An exposed isoleucine, with two phenylalanines nearby and charged side chains around them, marked the binding site on this target, a VapC family toxin of a type II toxin-antitoxin system from a Candidatus Woesearchaeota archaeon. The binder was a helical miniprotein of 82 residues. All structures and binding changes described here were predicted by a computational model, not observed in experiments.

Target sequence: MFIDTNIFLEIFLKDKNYVKCEEFIRRLTNKKISFYTSDFIIFSCLLIIKNKLKSTTHMKGFLIFINSIKIEIIRPSLKEMYGAIEFMKKYRLDFDDALIISCMVENNIKSIISYDKHFIKVKEIDVVEP

Starting binder sequence: MSFVELIDLLVEIVKALLKKKGKSSAKSEEGKKKIAKEAVKLLFEVLKERESPEEVKYYEDRLDLDDLINFAVDEIKEILKQ

This is the structural model for those sequences.
């Protein structure tokens, strides 16, 4: 299952639903579900944690968390970036969301864990909320 | 205990050990690593006292001890710069 930016940030910024979100990830880990994300999501999370918390301690904590869930980190290719532009047009998405979809399709990943309702209209994937 | 709470607890344990042992105990890299290992051991002792066996097992199975030790060494270095 692909993990979106807002899931990581829910946990690390201790947002409204962080307990439910972390418990959901733990349950899937215990079921040995394979996790995926993209390097650009990791970079975005690190920058947001830096900006919101002003804390290299929490940036390092985030990387320890990423390692703890045994997640596969996809590096988007130029093919996936071109595909993202097509998904932007098809579904009227911003580039970040469209790049996620393109990576998922190219890697045969069917499900995304996300709070973003913009994914619901995307026929190629299934959206799971925690 | 959430993951962020566990990280914050490790930082507090590092600070407490440095205060107890004095900054001179952490001058060498070997001294820093010794304190960091003790801090990680204490982290798991606190976890075992506060949390269910299932939650303890989750963290024991998932957390890389070298990641935690290196994190704690880095925190010691930051504290000593102040």
């Amino acid at each position: 299952m692909f993990i979106d930016t807002n899931i990581f940030l829910e946990i690390f910024l201790k947002d409204k639903n962080y307990v439910k979100c972390e418990e959901f990830i733990r349950r899937l880990t215990n079921k040995k579900i394979s996790f995926y994300t993209s390097d650009f999501i990791i970079f975005s999370c690190l920058l947001i944690i830096k900006n919101k918390l002003k804390s290299t301690t929490h940036m390092k904590g985030f990387l320890i968390f990423i390692n703890s869930i045994k997640i596969e980190i996809i590096r988007p290719s130029l093919k996936e970036m071109y595909g993202a532009i097509e998904f932007m047009k098809k579904y009227r998405l911003d580039f970040d969301d469209a790049l996620i979809i393109s990576c998922m399709v190219e890697n045969n990943i069917k499900s995304i864990i996300s709070y973003d309702k913009h994914f619901i209209k995307v026929k190629e994937i299934d959206v799971v909320e925690p | 205990m959430s993951f962020v709470e566990l990280i914050d607890l490790l930082v507090e344990i590092v600070k407490a050990l440095l205060k107890k042992k004095g900054k001179s105990s952490a001058k060498s890299e070997e001294g820093k690593k010794k304190i960091a290992k003790e801090a990680v051991k204490l982290l798991f002792e606190v976890l075992k006292e506060r949390e269910s066996p299932e939650e303890v097992k989750y963290y024991e199975d998932r957390l890389d001890l070298d990641d935690l030790i290196n994190f704690a060494v880095d925190e010691i270095k930051e504290i000593l710069k102040q």

In the starting model, binder helix 1 set Phe3 against target Phe12, Gly61, Ile64 and Phe65. Helix 4 lay over target Arg26 and Thr29, and helix 5 over target Thr57, Lys60 and Ile64. Each candidate added mutations to the working design, the best binder up to that point, and was compared with it.

## Candidate 1

With p.Leu63Val + p.Glu78Asp, predicted affinity rose. Binder Val63, in a loop, only grazed target Ile64 and Ser68, as leucine had. On helix 5, Asp78 brushed target Thr56, where glutamate had lacked a steady partner. These marginal contacts did not explain the gain. Both mutations entered the working design.

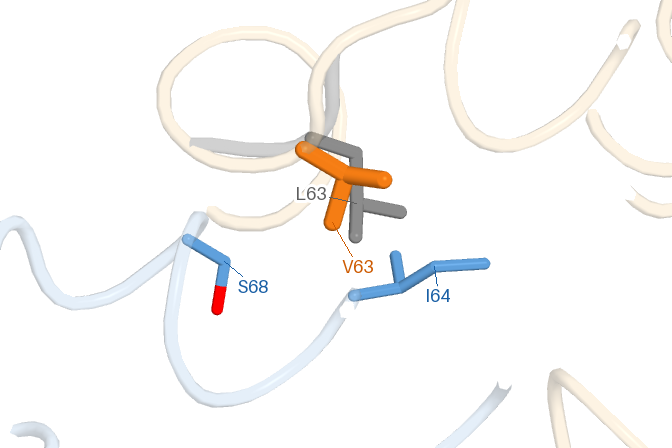
Binder p.Leu63Val beside target Ile64 and Ser68, with the old side chain gray, the new one orange and target residues blue. These views use one predicted model apiece and draw its polar contacts as dashes; only those that persist from model to model count as bonds in the text.

## Candidate 2

The pair p.Phe3Arg + p.Tyr58Arg made the design far less likely to bind, by the model. Binder Phe3 had rested against target Phe12, Ile64 and Phe65, and binder Tyr58 against target Arg26 and Thr29. No reliable placement emerged for the variant. Plausibly, one new positive charge suited the hydrophobic patch poorly while the other repelled the target arginine.

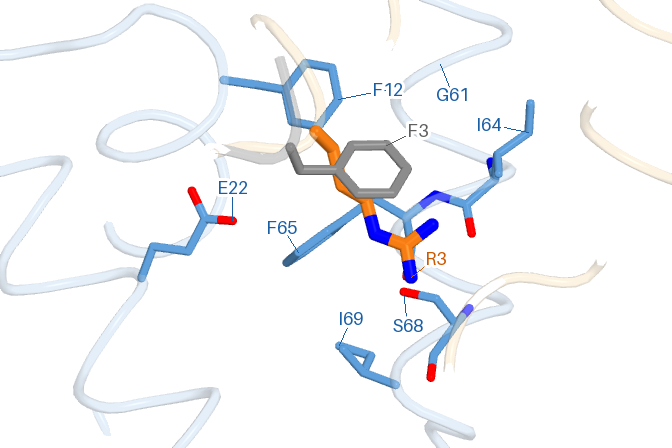
Binder p.Phe3Arg, overlaid on the earlier design's pose, near target Phe12, Glu22, Ile64 and Phe65.

## Candidate 3

After p.Arg62Lys + p.Asp64Gly, the modelled interface deteriorated sharply. On helix 4, Lys62 kept arginine's contact with target Thr29 but lost the packing and backbone hydrogen bond at target Ser68. In the loop, Gly64 gave up a faint contact with target Asn67, while binder Asp67 and Leu68 came away from target Ile64. Exchanging an acid for flexible glycine may have unsettled the approach to helix 5, although neither mutation was isolated.

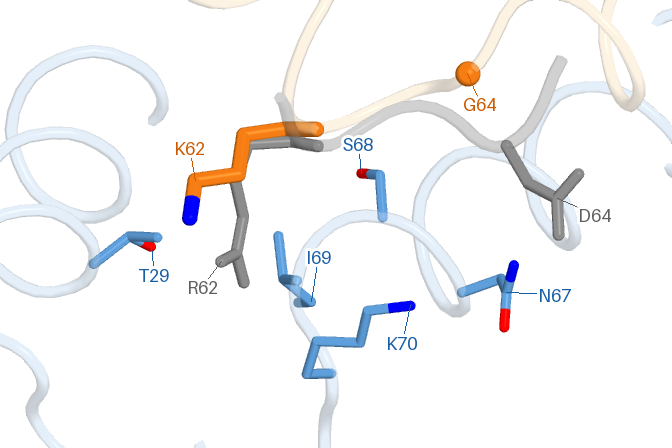
Binder p.Arg62Lys + p.Asp64Gly with target Thr29, Asn67, Ser68 and Lys70.

## Candidate 4

Predicted affinity, with p.Met1Ala + p.Leu68Val, fell steeply. The binder's first residue lost its backbone hydrogen bond to target Arg26, and the shorter Val68 on helix 5 scarcely reached target Ile64, against which leucine had packed. Hydrogen bonds from binder Phe3 to target Glu22 and from binder Tyr59 to target Arg26 also disappeared, suggesting a shift that spread beyond the mutated sites.

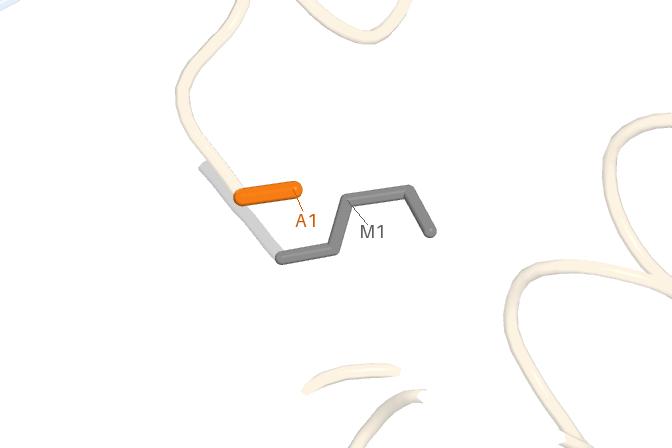
Binder p.Met1Ala, with no target residue near enough to be drawn.

## Candidate 5

Introducing p.Glu5Tyr + p.Asp78Lys made binding less likely, by the model. Glu5 on helix 1 had formed a salt bridge with target Lys14, whereas tyrosine found no lasting partner. Binder Lys78 gained a hydrogen bond to target Thr57, which perhaps did not repay the lost charge pair.

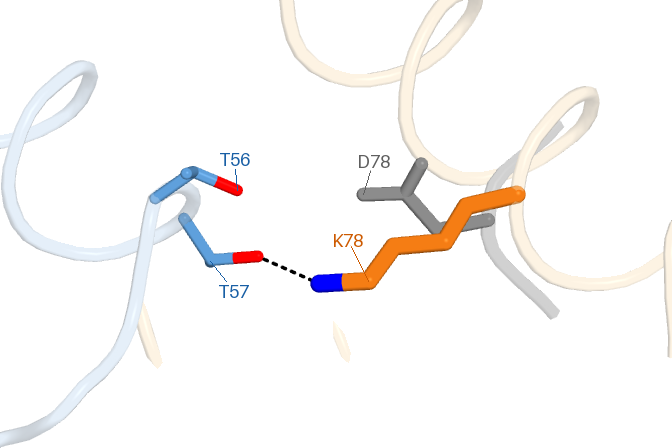
Binder p.Asp78Lys next to target Thr56 and Thr57.

## Candidate 6

The combination p.Asp8Tyr + p.Phe71Ser brought a large fall in predicted affinity. Binder Asp8 had hydrogen-bonded to target His58, and binder Phe71 had covered target Thr57, Lys60 and Ile64. The model could not place the variant confidently, leaving its contacts unknown. Serine probably offered too little nonpolar surface, and the bulky tyrosine may also have interfered.

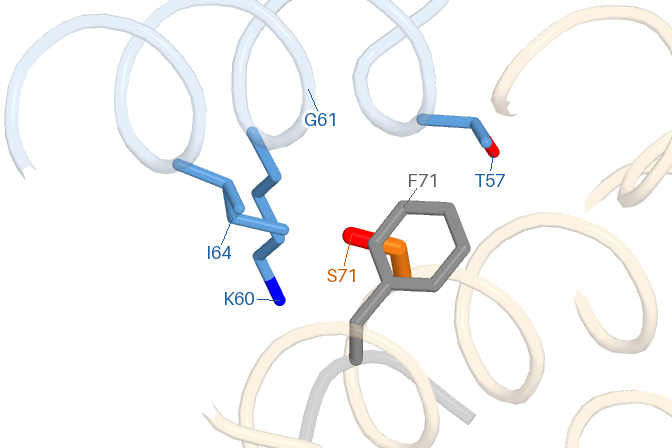
Binder p.Phe71Ser with target Thr57, Lys60, Gly61 and Ile64.

## Candidate 7

With p.Tyr58Ile + p.Phe71Tyr, the design became much less likely to bind, by the model. Again there was no dependable pose. Isoleucine removed the ring that had lain on target Arg26 and Thr29, while tyrosine added a hydroxyl to the ring facing target Thr57, Lys60 and Ile64. Either lost packing or the cost of burying a polar group could have been responsible.

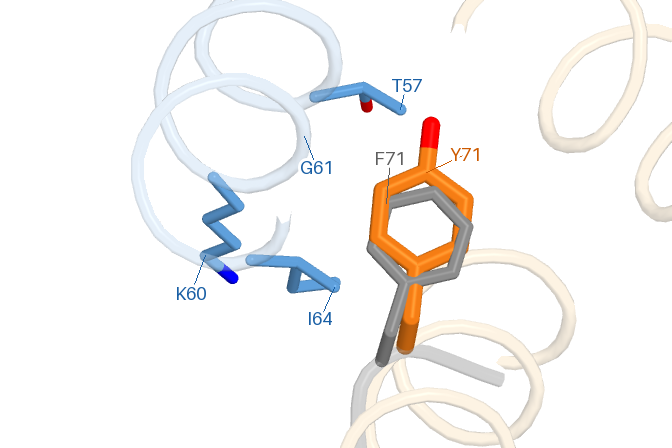
Binder p.Phe71Tyr with target Thr57, Lys60, Gly61 and Ile64.

## Candidate 8

Under p.Tyr58Leu + p.Tyr59His, predicted affinity fell a long way. Both helix 4 tyrosines had packed against target Arg26, and Tyr59 had also hydrogen-bonded to it. The variant's placement was too uncertain to interpret. Broad aromatic faces suit arginine's flat guanidinium group, and the smaller replacements may have covered it poorly.

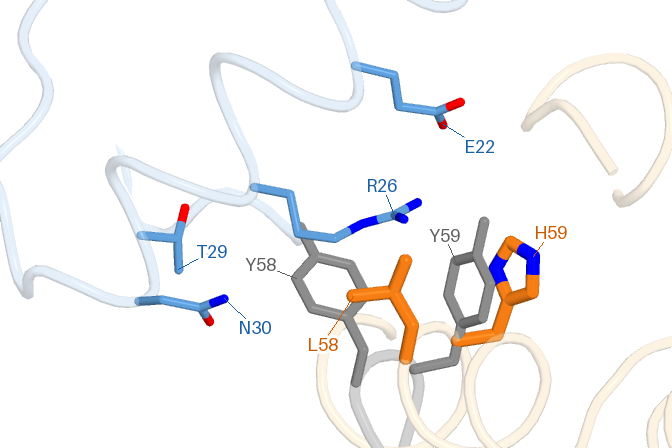
Binder p.Tyr58Leu + p.Tyr59His near target Glu22, Arg26, Thr29 and Asn30.

## Candidate 9

After p.Glu55Leu + p.Arg62Ile, the modelled interface improved. Binder Leu55 packed against target Arg26 in place of a salt bridge. Binder Ile62 stayed against target Ser68, without arginine's hydrogen bond there or its contact with target Thr29. Binder Met1 and Tyr59 lost their hydrogen bonds to target Arg26, while binder Glu5 gained packing against target Lys14.

Exposed polar pairs compete with water and often contribute little, so nonpolar contact may have served helix 4 better. The two mutations could not be credited separately, and both were carried forward.

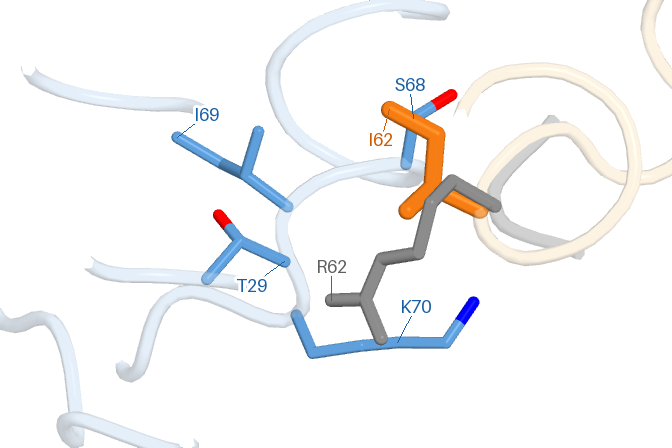
Binder p.Arg62Ile beside target Thr29, Ser68, Ile69 and Lys70.

## Candidate 10

The pair p.Val4Gly + p.Phe71Met sent predicted affinity sharply down. Binder Val4 had packed against target Phe12 and Lys14, but glycine made only glancing contacts, and neighbouring Phe3 lost its backbone hydrogen bond to target Glu22. Binder Met71 retained the ring's partners. That cast suspicion on glycine, which also tends to loosen helices, without clearing methionine.

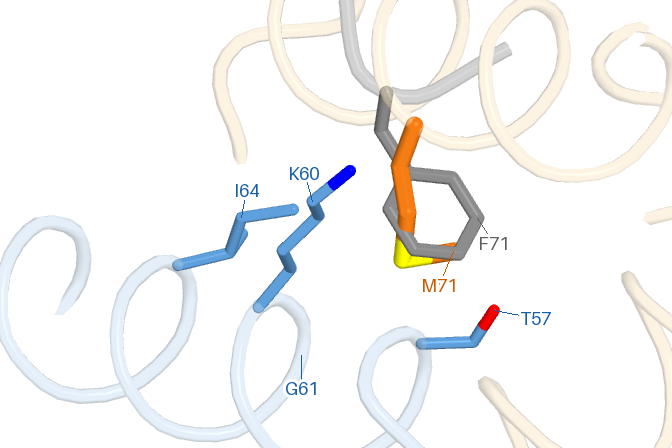
Binder p.Phe71Met against target Thr57, Lys60, Gly61 and Ile64.

## Candidate 11

With p.Val63Ser + p.Asp64Phe, the modelled interface deteriorated badly. In the binder loop, Ser63 remained peripheral, while Phe64 gained packing against target Ile64 and Ser68. Binder Ile62 lost its hold on that serine, and target Lys60 exchanged its salt bridge to binder Asp74 for ones to Glu75 and Asp78. The new ring may have won its contacts by displacing a better arrangement.

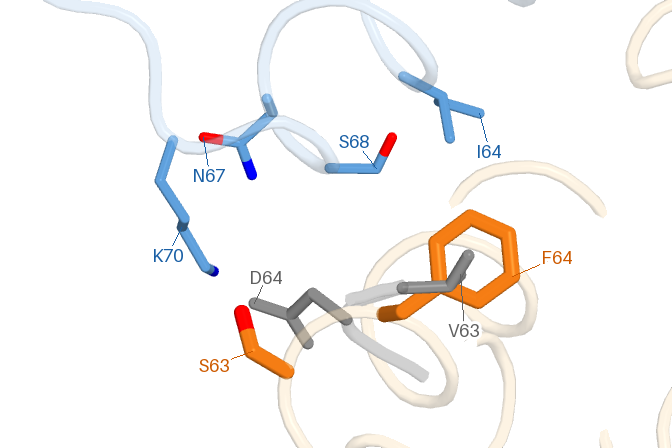
Binder p.Val63Ser + p.Asp64Phe near target Ile64, Asn67, Ser68 and Lys70.

## Candidate 12

Introducing p.Ile62Asn + p.Asp64Glu made the design more likely to bind, by the model. Binder Asn62 only skimmed the surface where isoleucine had packed, but binder Glu64 formed a salt bridge with target Lys70 that aspartate had not made. The extra methylene plausibly supplied the reach. Binder Phe3 also settled against target Gly61. Both mutations joined the working design.

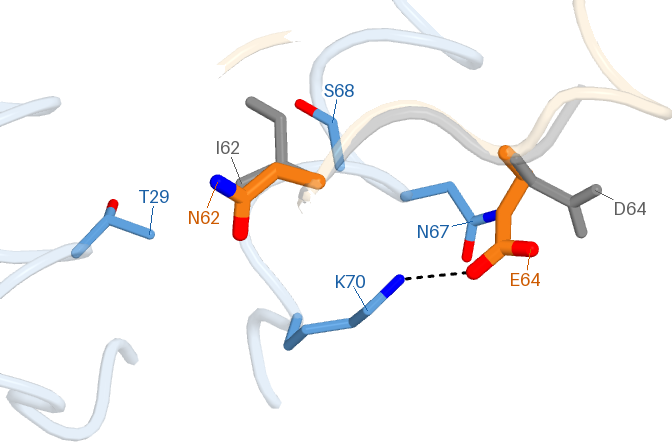
Binder p.Ile62Asn + p.Asp64Glu with target Thr29, Asn67, Ser68 and Lys70.

## Candidate 13

Following p.Phe3Leu + p.Glu5Asp, predicted affinity fell heavily. Binder Leu3 kept the backbone hydrogen bond to target Glu22 and the contact with Phe65, but lost target Phe12, Gly61 and Ile64. Binder Asp5 preserved the salt bridge to target Lys14, without glutamate's packing there or its hydrogen bond to target Tyr18. Both replacements appeared too short for their sites.

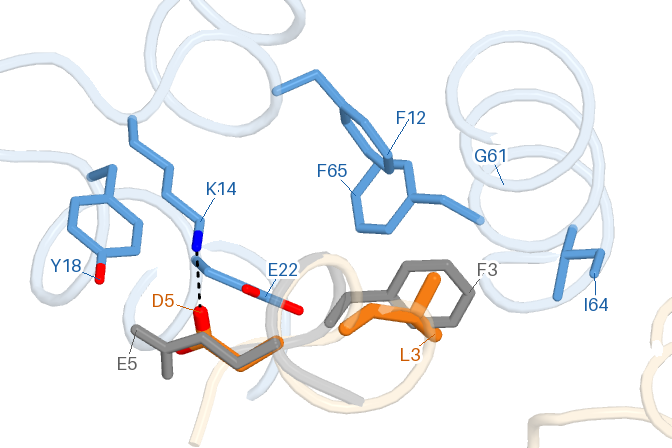
Binder p.Phe3Leu + p.Glu5Asp among target Phe12, Lys14, Tyr18, Ile64 and Phe65.

## Candidate 14

The combination p.Phe3Leu + p.Glu75Gln produced a severe deterioration of the modelled interface. Binder Leu3 shed the same contacts as before, while Gln75 on helix 5 kept the hydrogen bond to target Thr57 but no longer packed against it. With binder Glu5 intact this time, underfilling of the hydrophobic patch by leucine became the likelier explanation.

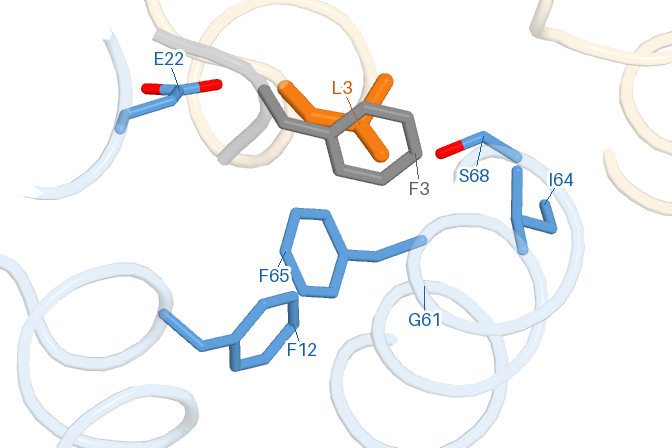
Binder p.Phe3Leu facing target Phe12, Gly61, Ile64 and Phe65.

## Candidate 15

With p.Ser2Thr + p.Glu75Gln, predicted affinity was essentially unchanged. Binder Thr2 added target Val19 and Glu22 to serine's contact with target Tyr18, and binder Gln75 kept both packing and hydrogen bonding with target Thr57. Glutamine therefore seemed tolerable, further implicating leucine in the previous candidate. The working design stayed as it was.

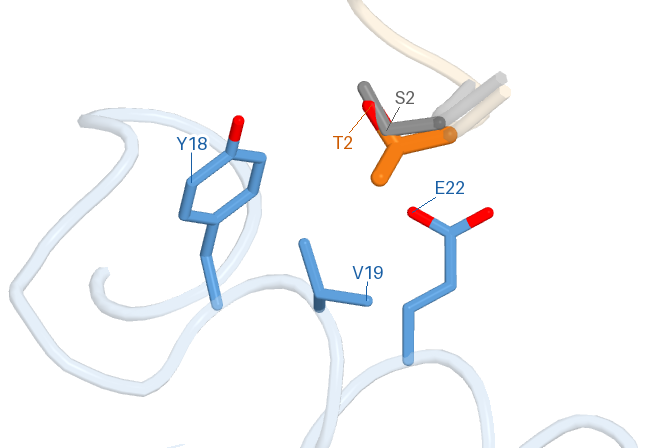
Binder p.Ser2Thr beside target Tyr18, Val19 and Glu22.

## Candidate 16

After p.Phe3Arg + p.Tyr58Asp, binding was far less likely, by the model. Binder Arg3 formed a salt bridge with target Glu22 and still touched both target phenylalanines, but lost target Gly61 and Ile64. Binder Asp58 kept target Arg26 but lost Thr29, and binder Leu55 came off that arginine. Complementary charges apparently could not replace the two rings.

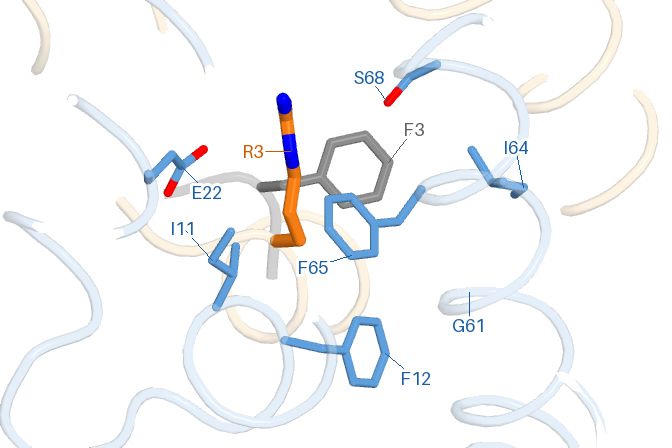
Binder p.Phe3Arg among target Phe12, Glu22, Gly61, Ile64 and Phe65.

## What the predictions favored

Candidate 12 was the best overall, with a confidently modelled interface and predicted affinity far above that of the start. It carried p.Glu55Leu + p.Arg62Asn + p.Leu63Val + p.Asp64Glu + p.Glu78Asp.

Final binder sequence: MSFVELIDLLVEIVKALLKKKGKSSAKSEEGKKKIAKEAVKLLFEVLKERESPELVKYYEDNVELDDLINFAVDEIKDILKQ

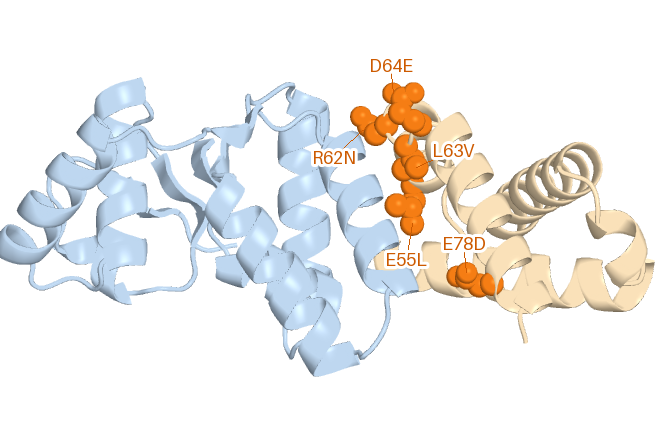
The whole final complex, with the target pale blue, the binder pale orange and side chains that differ from the start as orange spheres.

Because mutations came in pairs, preferences at single positions remained inferences. The predictions favored three aromatic anchors on the binder. Phe3, the best supported, filled the patch formed by target Phe12, Gly61, Ile64 and Phe65. Binder Tyr58 covered target Arg26 and Thr29, and binder Phe71 covered target Thr57, Lys60 and Ile64.

Around these, the model favored nonpolar side chains at binder positions 4 and 55, against target Phe12 and Arg26 respectively, and glutamates at binder positions 5 and 64, long enough to engage target Lys14 and Lys70. Binder positions 2, 62 and 75 accepted some variation. The changes to avoid, by these predictions, were shrinking the anchors or making them more polar, putting glycine at binder position 4, and removing the acids that faced the target's lysines.